The surface that this nanobody came to cover on its target, a PqqD family protein from Lysinibacillus pakistanensis, was mostly helical, with some strand and loop. It mixed aliphatic and aromatic side chains with acidic residues and lysines. All structures and binding outcomes here were computed, and none was measured in the lab.

Target sequence: MKYTINNSVKLTIIEGESVLLNVDDGKYYGVDEVGTEILNLLENNEHISNIVNKIARIYNVEETKVAIDVKKFITKLNQLKLVHVHE

Starting nanobody: QVQLVESGGGLVRPGGSLRLSCAASGSFSIGYRMGWYRQAPGKQRELVARITLSGSTDYADSVKGRFTISRDNAKNAVYLQMNSLKPEDTAVYYCNAIGRFVSPEEYWGQGTQVTVSS

Folding the sequences together gives this model.
């Protein structure tokens, strides 16, 4: 399963963190270092399972814990209409 | 809810060392930045050190070279190694966790006393 950042969203990366601006409603969201890495991997068309594996290795965290957190993050982005699913 | 529990405080002579530990429990996210703040009597709470999940660190000028922050991501725990302690380091030390996605989340521990005295 793949998620894509919506065309209405501008992603700006500043010193390893990021801001998402949704130009449709003018809302912006701050994203920390780990979330920014996830967003970069989404822009590279990575599958969720690959994102989980890469984050777990980079940060030395168990994959099952990372999978829970990645799912929470993506679900929130989807609820805020910042990403959409495509297969 | 996230709960932070500090340990490792105590009484030590000038020049001595202590190691503080902070363990996070409850619904804790891997994205939380963790750190230590301290408050001396009659003073405001101040940053001592903080560390991100990736291991990037930030220290107060007054502790650089003497204190080292580290974390164990698997345990959601953070540690503060305090060397070359001075009477000026006497304070209550608080563990802190800050997460930021959409809205900020911030948690504090109960504090642990560090006393540096001859």
């Amino acid at each position: 399963m793949k998620y894509t950042i919506n065309n209405s969203v501008k992603l700006t990366i500043i010193e390893g963190e990021s801001v998402l601006l949704n130009v449709d409603d003018g809302k912006y969201y701050g994203v920390d270092e780990v979330g920014t890495e996830i967003l970069n991997l989404l822009e590279n068309n990575e599958h969720i399972s690959n994102i989980v594996n890469k984050i777990a290795r980079i940060y030395n965290v168990e994959e099952t814990k990372v999978a829970i957190d990645v799912k929470k993050f993506i679900t929130k982005l989807n609820q805020l209409k910042l990403v959409h699913v495509h297969e | 809810q996230v709960q932070l529990v500090e340990s490792g405080g105590g009484l030590v002579r000038p020049g001595g060392s202590l190691r503080l530990s902070c363990a996070a429990s409850g619904s804790f996210s891997i994205g939380y930045r963790m750190g230590w703040y301290r408050q001396a009597p009659g003073k405001q709470r101040e940053l001592v050190a903080r560390i991100t999940l990736s291991g990037s660190t930030d220290y107060a000028d007054s502790v650089k070279g003497r204190f080292t922050i580290s974390r164990d991501n698997a345990k959601n725990a953070v540690y503060l190694q305090m060397n070359s302690l001075k009477p000026e380091d006497t304070a209550v030390y608080y563990c802190n966790a800050i997460g930021r996605f959409v809205s900020p989340e911030e948690y504090w521990g109960q504090g642990t006393q560090v006393t540096v005295s001859s």

Residues are numbered sequentially along each chain, without an antibody numbering scheme. Each step made substitutions in the best binder so far, which I call the template. The first template was the starting nanobody, which had no reliable placement on the target.

In step 1, the binder was altered by L53M/V102I, and its predicted grip on the target tightened. A definite pose emerged, with M53 in CDR2 against target V34 and Y59, and I102 in CDR3 among target Y29, F73, K76 and L80. Both side chains may have reached these largely hydrophobic patches better than their predecessors, though their contributions could not be separated. This variant became the template.

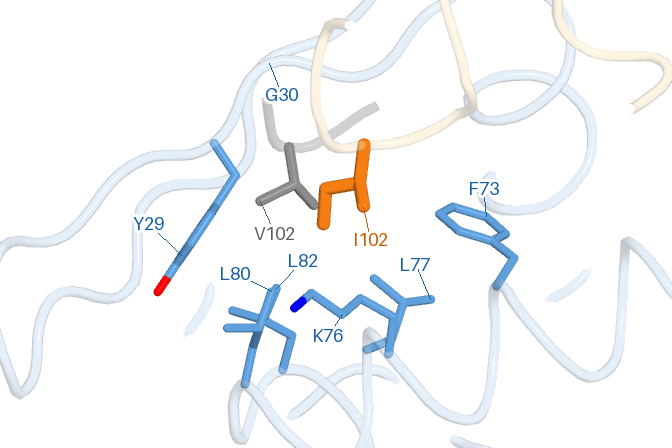
V102I near target Y29, F73, K76 and L80, with the old binder laid onto the new pose, the old side chain gray, the new one orange and target residues blue. Dashes in these pictures mark polar contacts in a single prediction; only those that persist from model to model count as bonds in the text.

For the F28Y/I30V variant in step 2, modelled binding deteriorated. In CDR1, F28 had only grazed target K65, while I30 had rested against target V34, V66 and D69. Adding a hydroxyl to one and shortening the other left no dependable pose. Lost packing at position 30 was a plausible cause, but either substitution could have been responsible.

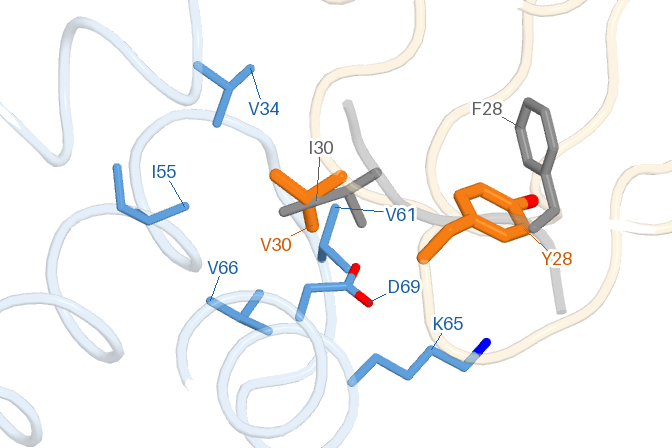
F28Y/I30V beside target V34, K65, V66 and D69.

Introducing R33H in step 3 was predicted to lower binding. R33 in CDR1 had formed a salt bridge with target E17, and the variant could not be placed with confidence. Histidine is shorter and mostly uncharged at neutral pH, so it probably could not maintain that pairing.

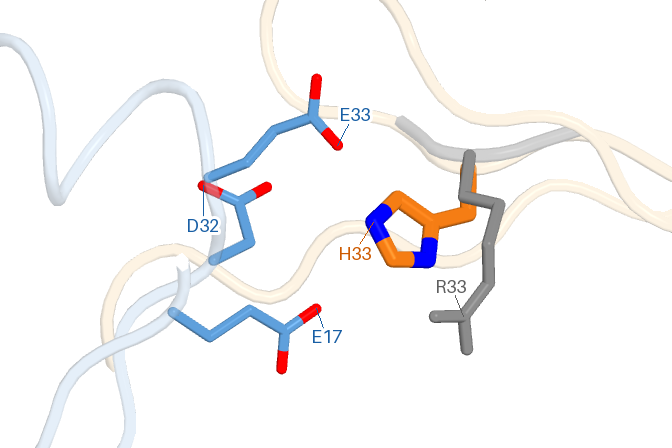
R33H with target E17, D32 and E33.

The expected effect of I102S, step 4, was weaker binding. Isoleucine had sat among target Y29, F73, K76 and L80, and with serine the pose became uncertain. A small polar side chain presumably offered too little to those rings and aliphatic chains.

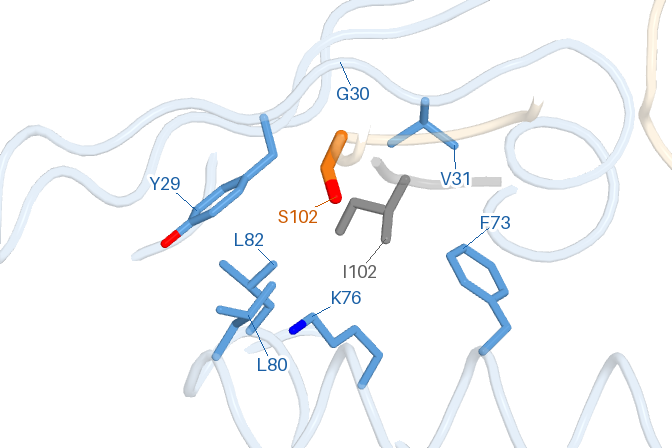
I102S near target Y29, F73, K76 and L80, with the variant laid onto the earlier pose.

Upon M53L/S56G in step 5, the complex was predicted to form less readily. No clear pose survived. M53 had lain against target V34 and Y59, whereas S56, also in CDR2, had no consistent partner. That pointed toward the return to leucine, although glycine could also have loosened the loop.

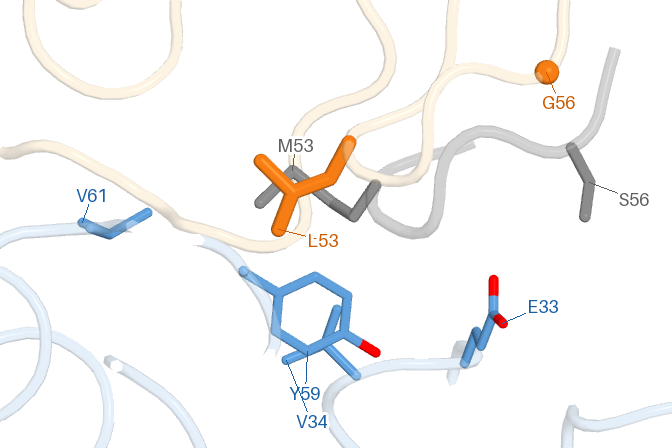
M53L/S56G with target E33, V34, Y59 and V61.

In step 6, S103E appeared beneficial to predicted binding. The CDR3 serine had scarcely reached target K76, but the longer, negatively charged glutamate formed a salt bridge with it, a likely source of the gain. Binder R100 also settled against target G30. S103E joined L53M/V102I in the template.

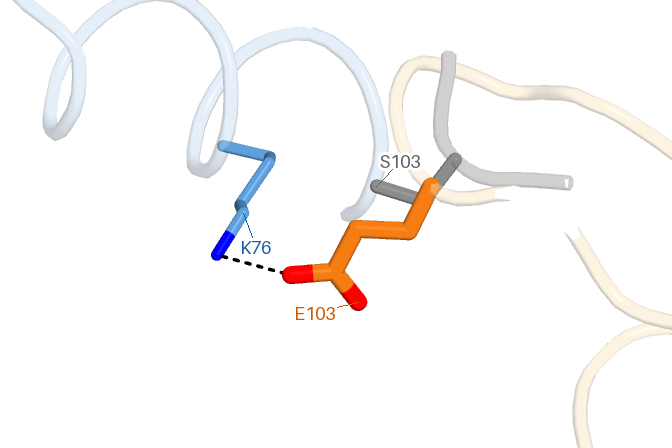
S103E and target K76.

Step 7 altered the binder by R33F/F101R, and its computed grip loosened greatly. R33 had only brushed target E17 in this template, but F101 in CDR3 had pressed against target V34, G35 and F73. The variant had no trustworthy pose. Putting a charge into that nonpolar site was probably costly, though the effect of R33F was not isolated.

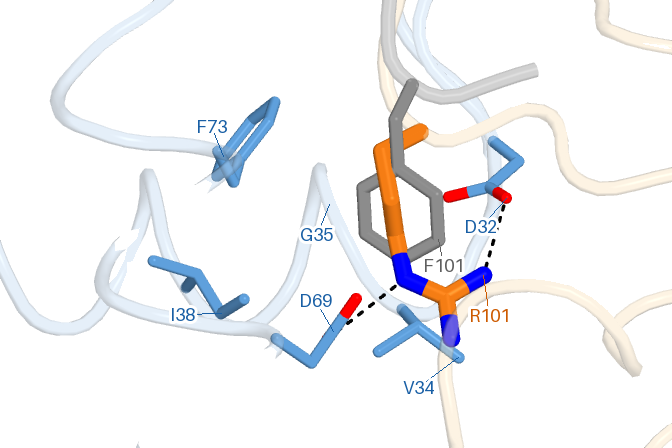
F101R among target V34, G35, I38 and F73.

For the I98D/F101I variant in step 8, predicted binding declined. I101 kept the contact with target F73 but missed V34 and G35, suggesting that a smaller hydrophobic side chain could not span the site. Binder I102 also lost its backbone hydrogen bond with target G30. In CDR3, I98 had lightly touched target D32, while D98 found no steady partner and may have been repelled by the like charge.

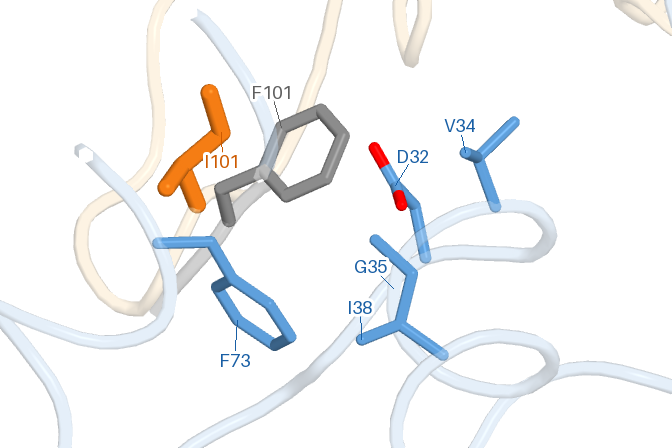
F101I beside target V34, G35 and F73.

Introducing M53I in step 9 lowered computed binding. Isoleucine still met target Y59 but no longer V34, and binder F101 lost target G35. Gains elsewhere, including a salt bridge from binder R100 to target E17, did not compensate. Together with the leucine variants, this suggested that the site suited methionine's long, flexible chain better than a branched one.

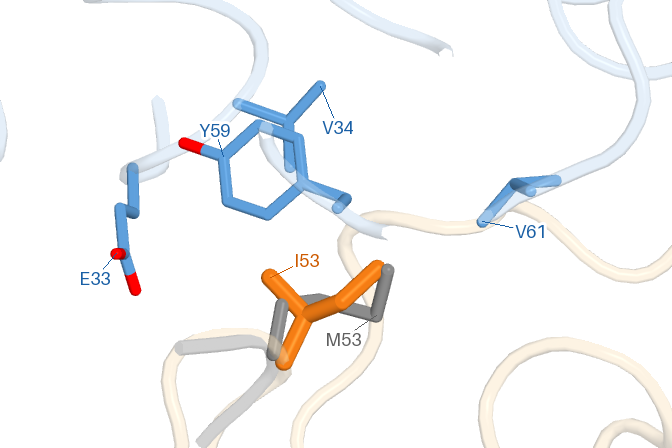
M53I near target V34, Y59 and V61.

The predicted effect of R100F/I102S, step 10, was that binding got weaker. In CDR3, F100 took over target V34 and G35 from binder F101, which moved toward target V31, K76 and L77. S102 kept the backbone hydrogen bond with target G30 but gave up isoleucine's hydrophobic contacts. The extra ring seemed mainly to rearrange a site that was already occupied.

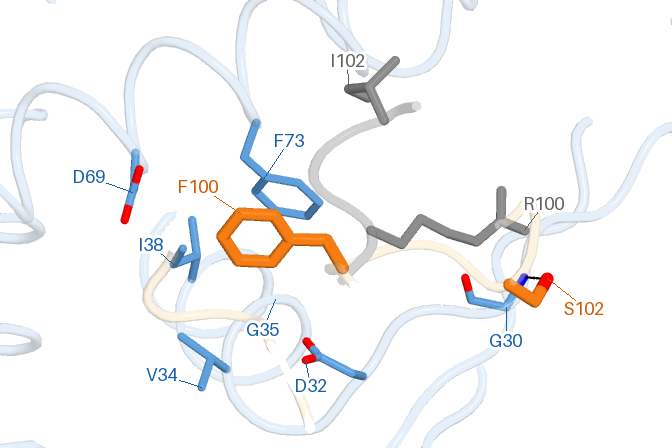
R100F/I102S with target G30, D32, V34 and F73, the old binder laid onto the new pose.

Upon I30K/S54M in step 11, the modelled complex formed far less readily. I30 had contacted target V61 and D69, and S54 in CDR2 had hydrogen-bonded to target E33. The variant lacked a settled pose. Methionine removed the hydroxyl, and lysine brought a charge to a partly nonpolar spot, so either could have done the damage.

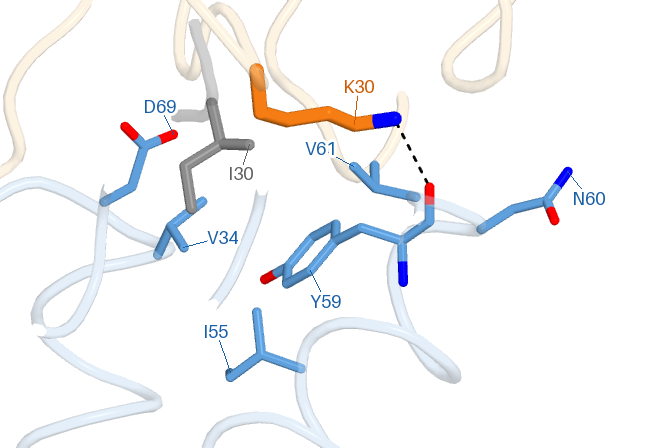
I30K among target V34, I55, V61 and D69.

In step 12, R100S/I102Y appeared detrimental to computed binding. S100 barely reached target D32, to which R100 had been hydrogen-bonded. Y102 lay against target K72, F73 and K76, having lost Y29, L77, L80 and the backbone bond with G30. The salt bridge from binder E103 to target K76 also disappeared. Tyrosine's bulk may have displaced the loop, although the serine could have contributed.

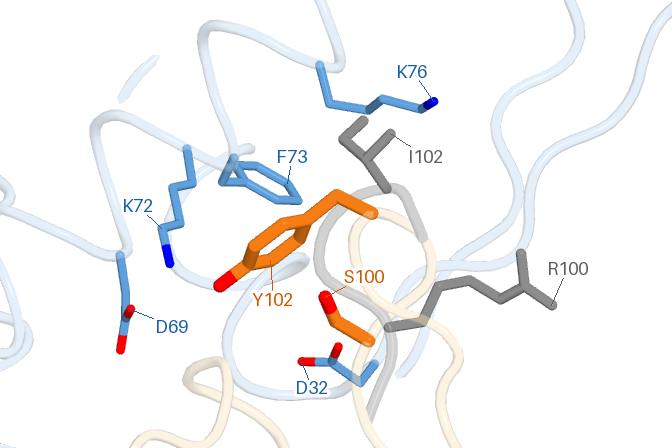
R100S/I102Y with target D32, K72, F73 and K76, the old binder laid onto the new pose.

Step 13 altered the binder by Y32S/R100G, and its predicted grip tightened greatly. In CDR1, Y32 had made no stable contact, whereas S32 rested against target D32. G100 retained a backbone hydrogen bond to that same aspartate. Binder F28 now engaged target V61, V66 and D69, while binder I30 gave up its packing and I102 lost its backbone bond with target G30. Removing two bulky side chains may have let the loops seat differently, but neither substitution could be credited alone. Both were carried into the template.

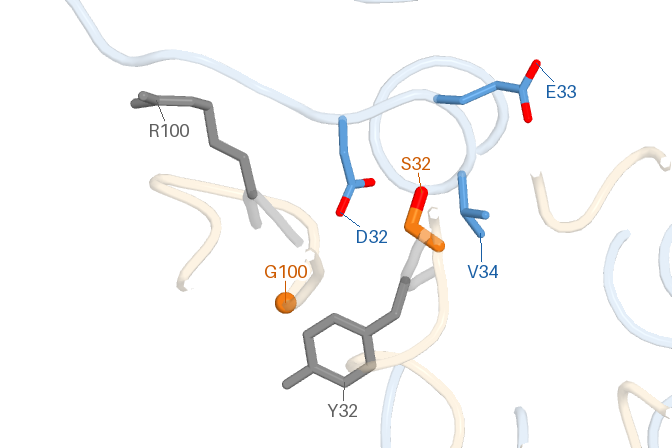
Y32S/R100G near target D32, E33 and V34, the old binder laid onto the new pose.

For the S29H/T52R variant in step 14, binding was expected to deteriorate. H29 in CDR1 still touched target D69 but lacked the backbone hydrogen bond that serine had made to it. R52 in CDR2 leaned on target E33 more than threonine had, yet formed no salt bridge. The added contact may have been worth less than the lost bond.

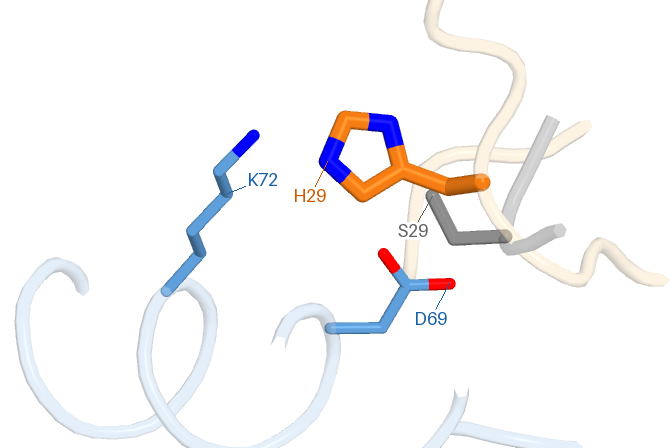
S29H beside target D69 and K72.

Introducing P104R in step 15 reduced modelled binding. This CDR3 arginine kept proline's contact with target D32 and added a salt bridge to target E17. Despite further polar gains, backbone hydrogen bonds from binder G100 to target D32 and from binder E103 to target G30 were lost. Proline's rigidity had probably helped hold the loop in shape for them.

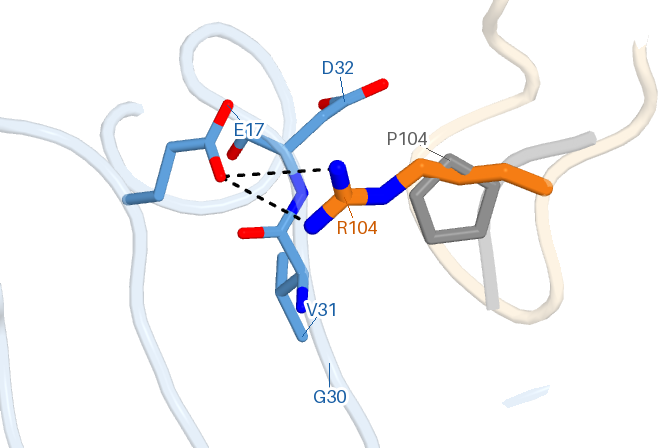
P104R with target E17, G30 and D32.

The expected effect of I102F/P104S, step 16, was much weaker binding. F102 kept target Y29, V31 and F73 and added K76, L77 and L80, but S104 lost contact altogether. Binder G100 lost its bond to target D32, and binder E103 came close to the like charge of target E17. As in the previous step, a loop without its proline seemed to sit less well, though the larger ring could also have disturbed it.

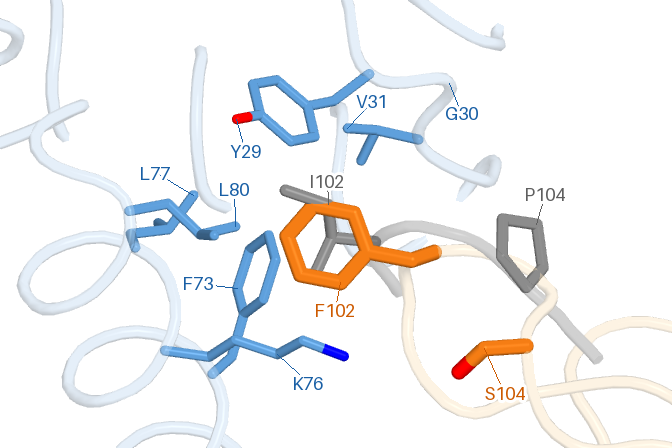
I102F/P104S with target Y29, V31, F73 and L80.

Upon F28R in step 17, the complex was computed to form far less readily. Phenylalanine had nestled among target V34, I55, V61, V66 and D69, whereas arginine only skimmed D69. Binder G100 and F101 also lost hydrogen bonds to target D32. The mostly aliphatic pocket presumably could not accommodate a charge, even with an aspartate at its edge.

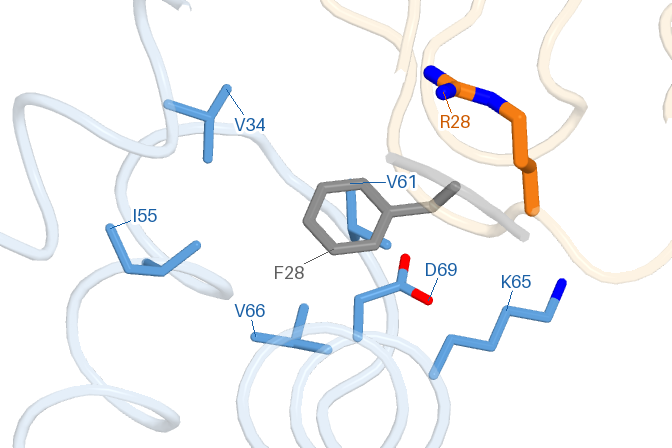
F28R among target V34, I55, V61, V66 and D69.

In step 18, I102S, now on the newer template, appeared strongly detrimental to predicted binding. Isoleucine's contacts with target Y29, V31 and F73 dwindled to a glancing touch on F73. The pose shifted, and backbone hydrogen bonds from binder F28 to target D69 and from binder G100 to target D32 broke. Packing at this position evidently helped orient CDR1 as well as CDR3.

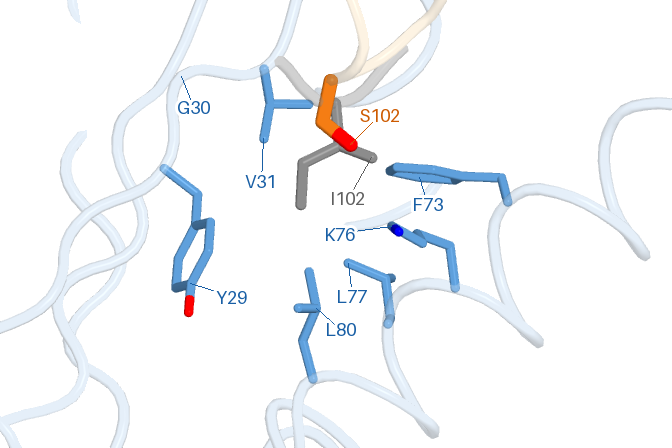
I102S beside target Y29, V31 and F73.

Step 19 altered the binder by F28I/I102S, and its predicted grip stayed about as it was. The pose shifted: I28 was out of the pocket and made a backbone hydrogen bond to target K65, while S102 lay against target K72 and F73. Binder I30 picked up target V34 and D69, and binder S27 bonded to target K65. This arrangement may have offset the losses, but the contacts did not fully explain why serine was tolerated here. The template was kept.

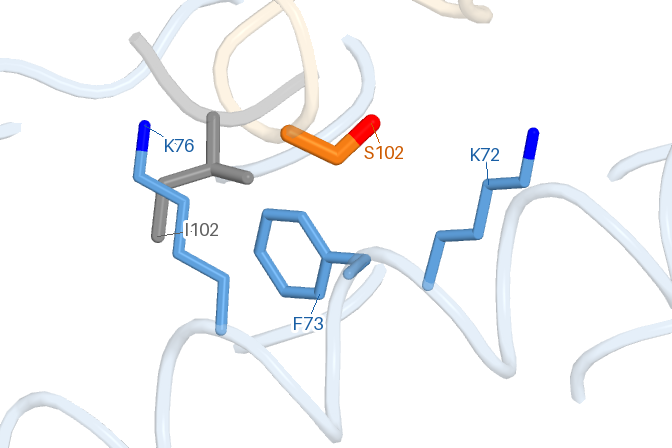
I102S near target K72, F73 and K76, the old binder laid onto the new pose.

The best design overall was the one from step 13. It carried Y32S/L53M/R100G/V102I/S103E and had a confidently modelled interface, with predicted binding far better than at the start.

Final nanobody: QVQLVESGGGLVRPGGSLRLSCAASGSFSIGSRMGWYRQAPGKQRELVARITMSGSTDYADSVKGRFTISRDNAKNAVYLQMNSLKPEDTAVYYCNAIGGFIEPEEYWGQGTQVTVSS

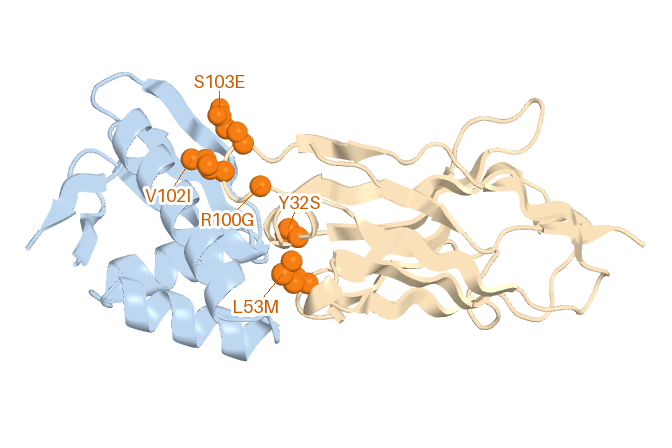
The whole final complex, with the target pale blue, the binder pale orange and side chains that differ from the start shown as orange spheres.

Against this target, the predictions favored hydrophobic anchors of particular shapes. In the final pose, the binder's aromatic F28 filled the pocket of target V34, I55, V61 and V66, and its F101 spanned target V34, G35, I38 and F73. Flexible M53 bridged target V34 and Y59, and medium-sized I102 met target Y29, V31 and F73.

Around those anchors, they favored small residues at binder positions 32 and 100, tested as a pair, and proline at 104, with the CDR3 backbone bonding to target G30 and D32. Polar support came from binder S29, R33 and S54, facing target D69, E17 and E33 respectively. Glutamate was preferred to serine at binder position 103, although in the final pose it lay against target Y29 and no longer bridged to K76.

The predictions argued against arginine at binder positions 28 or 101, branched side chains at 53 and replacing P104. Variants with an aromatic residue at 102 also fell behind, always alongside another substitution, and serine there was tolerated only with F28I in a shifted pose. Extra salt bridges or packing did not improve predicted binding when they came at the cost of the anchors or the seating of CDR3.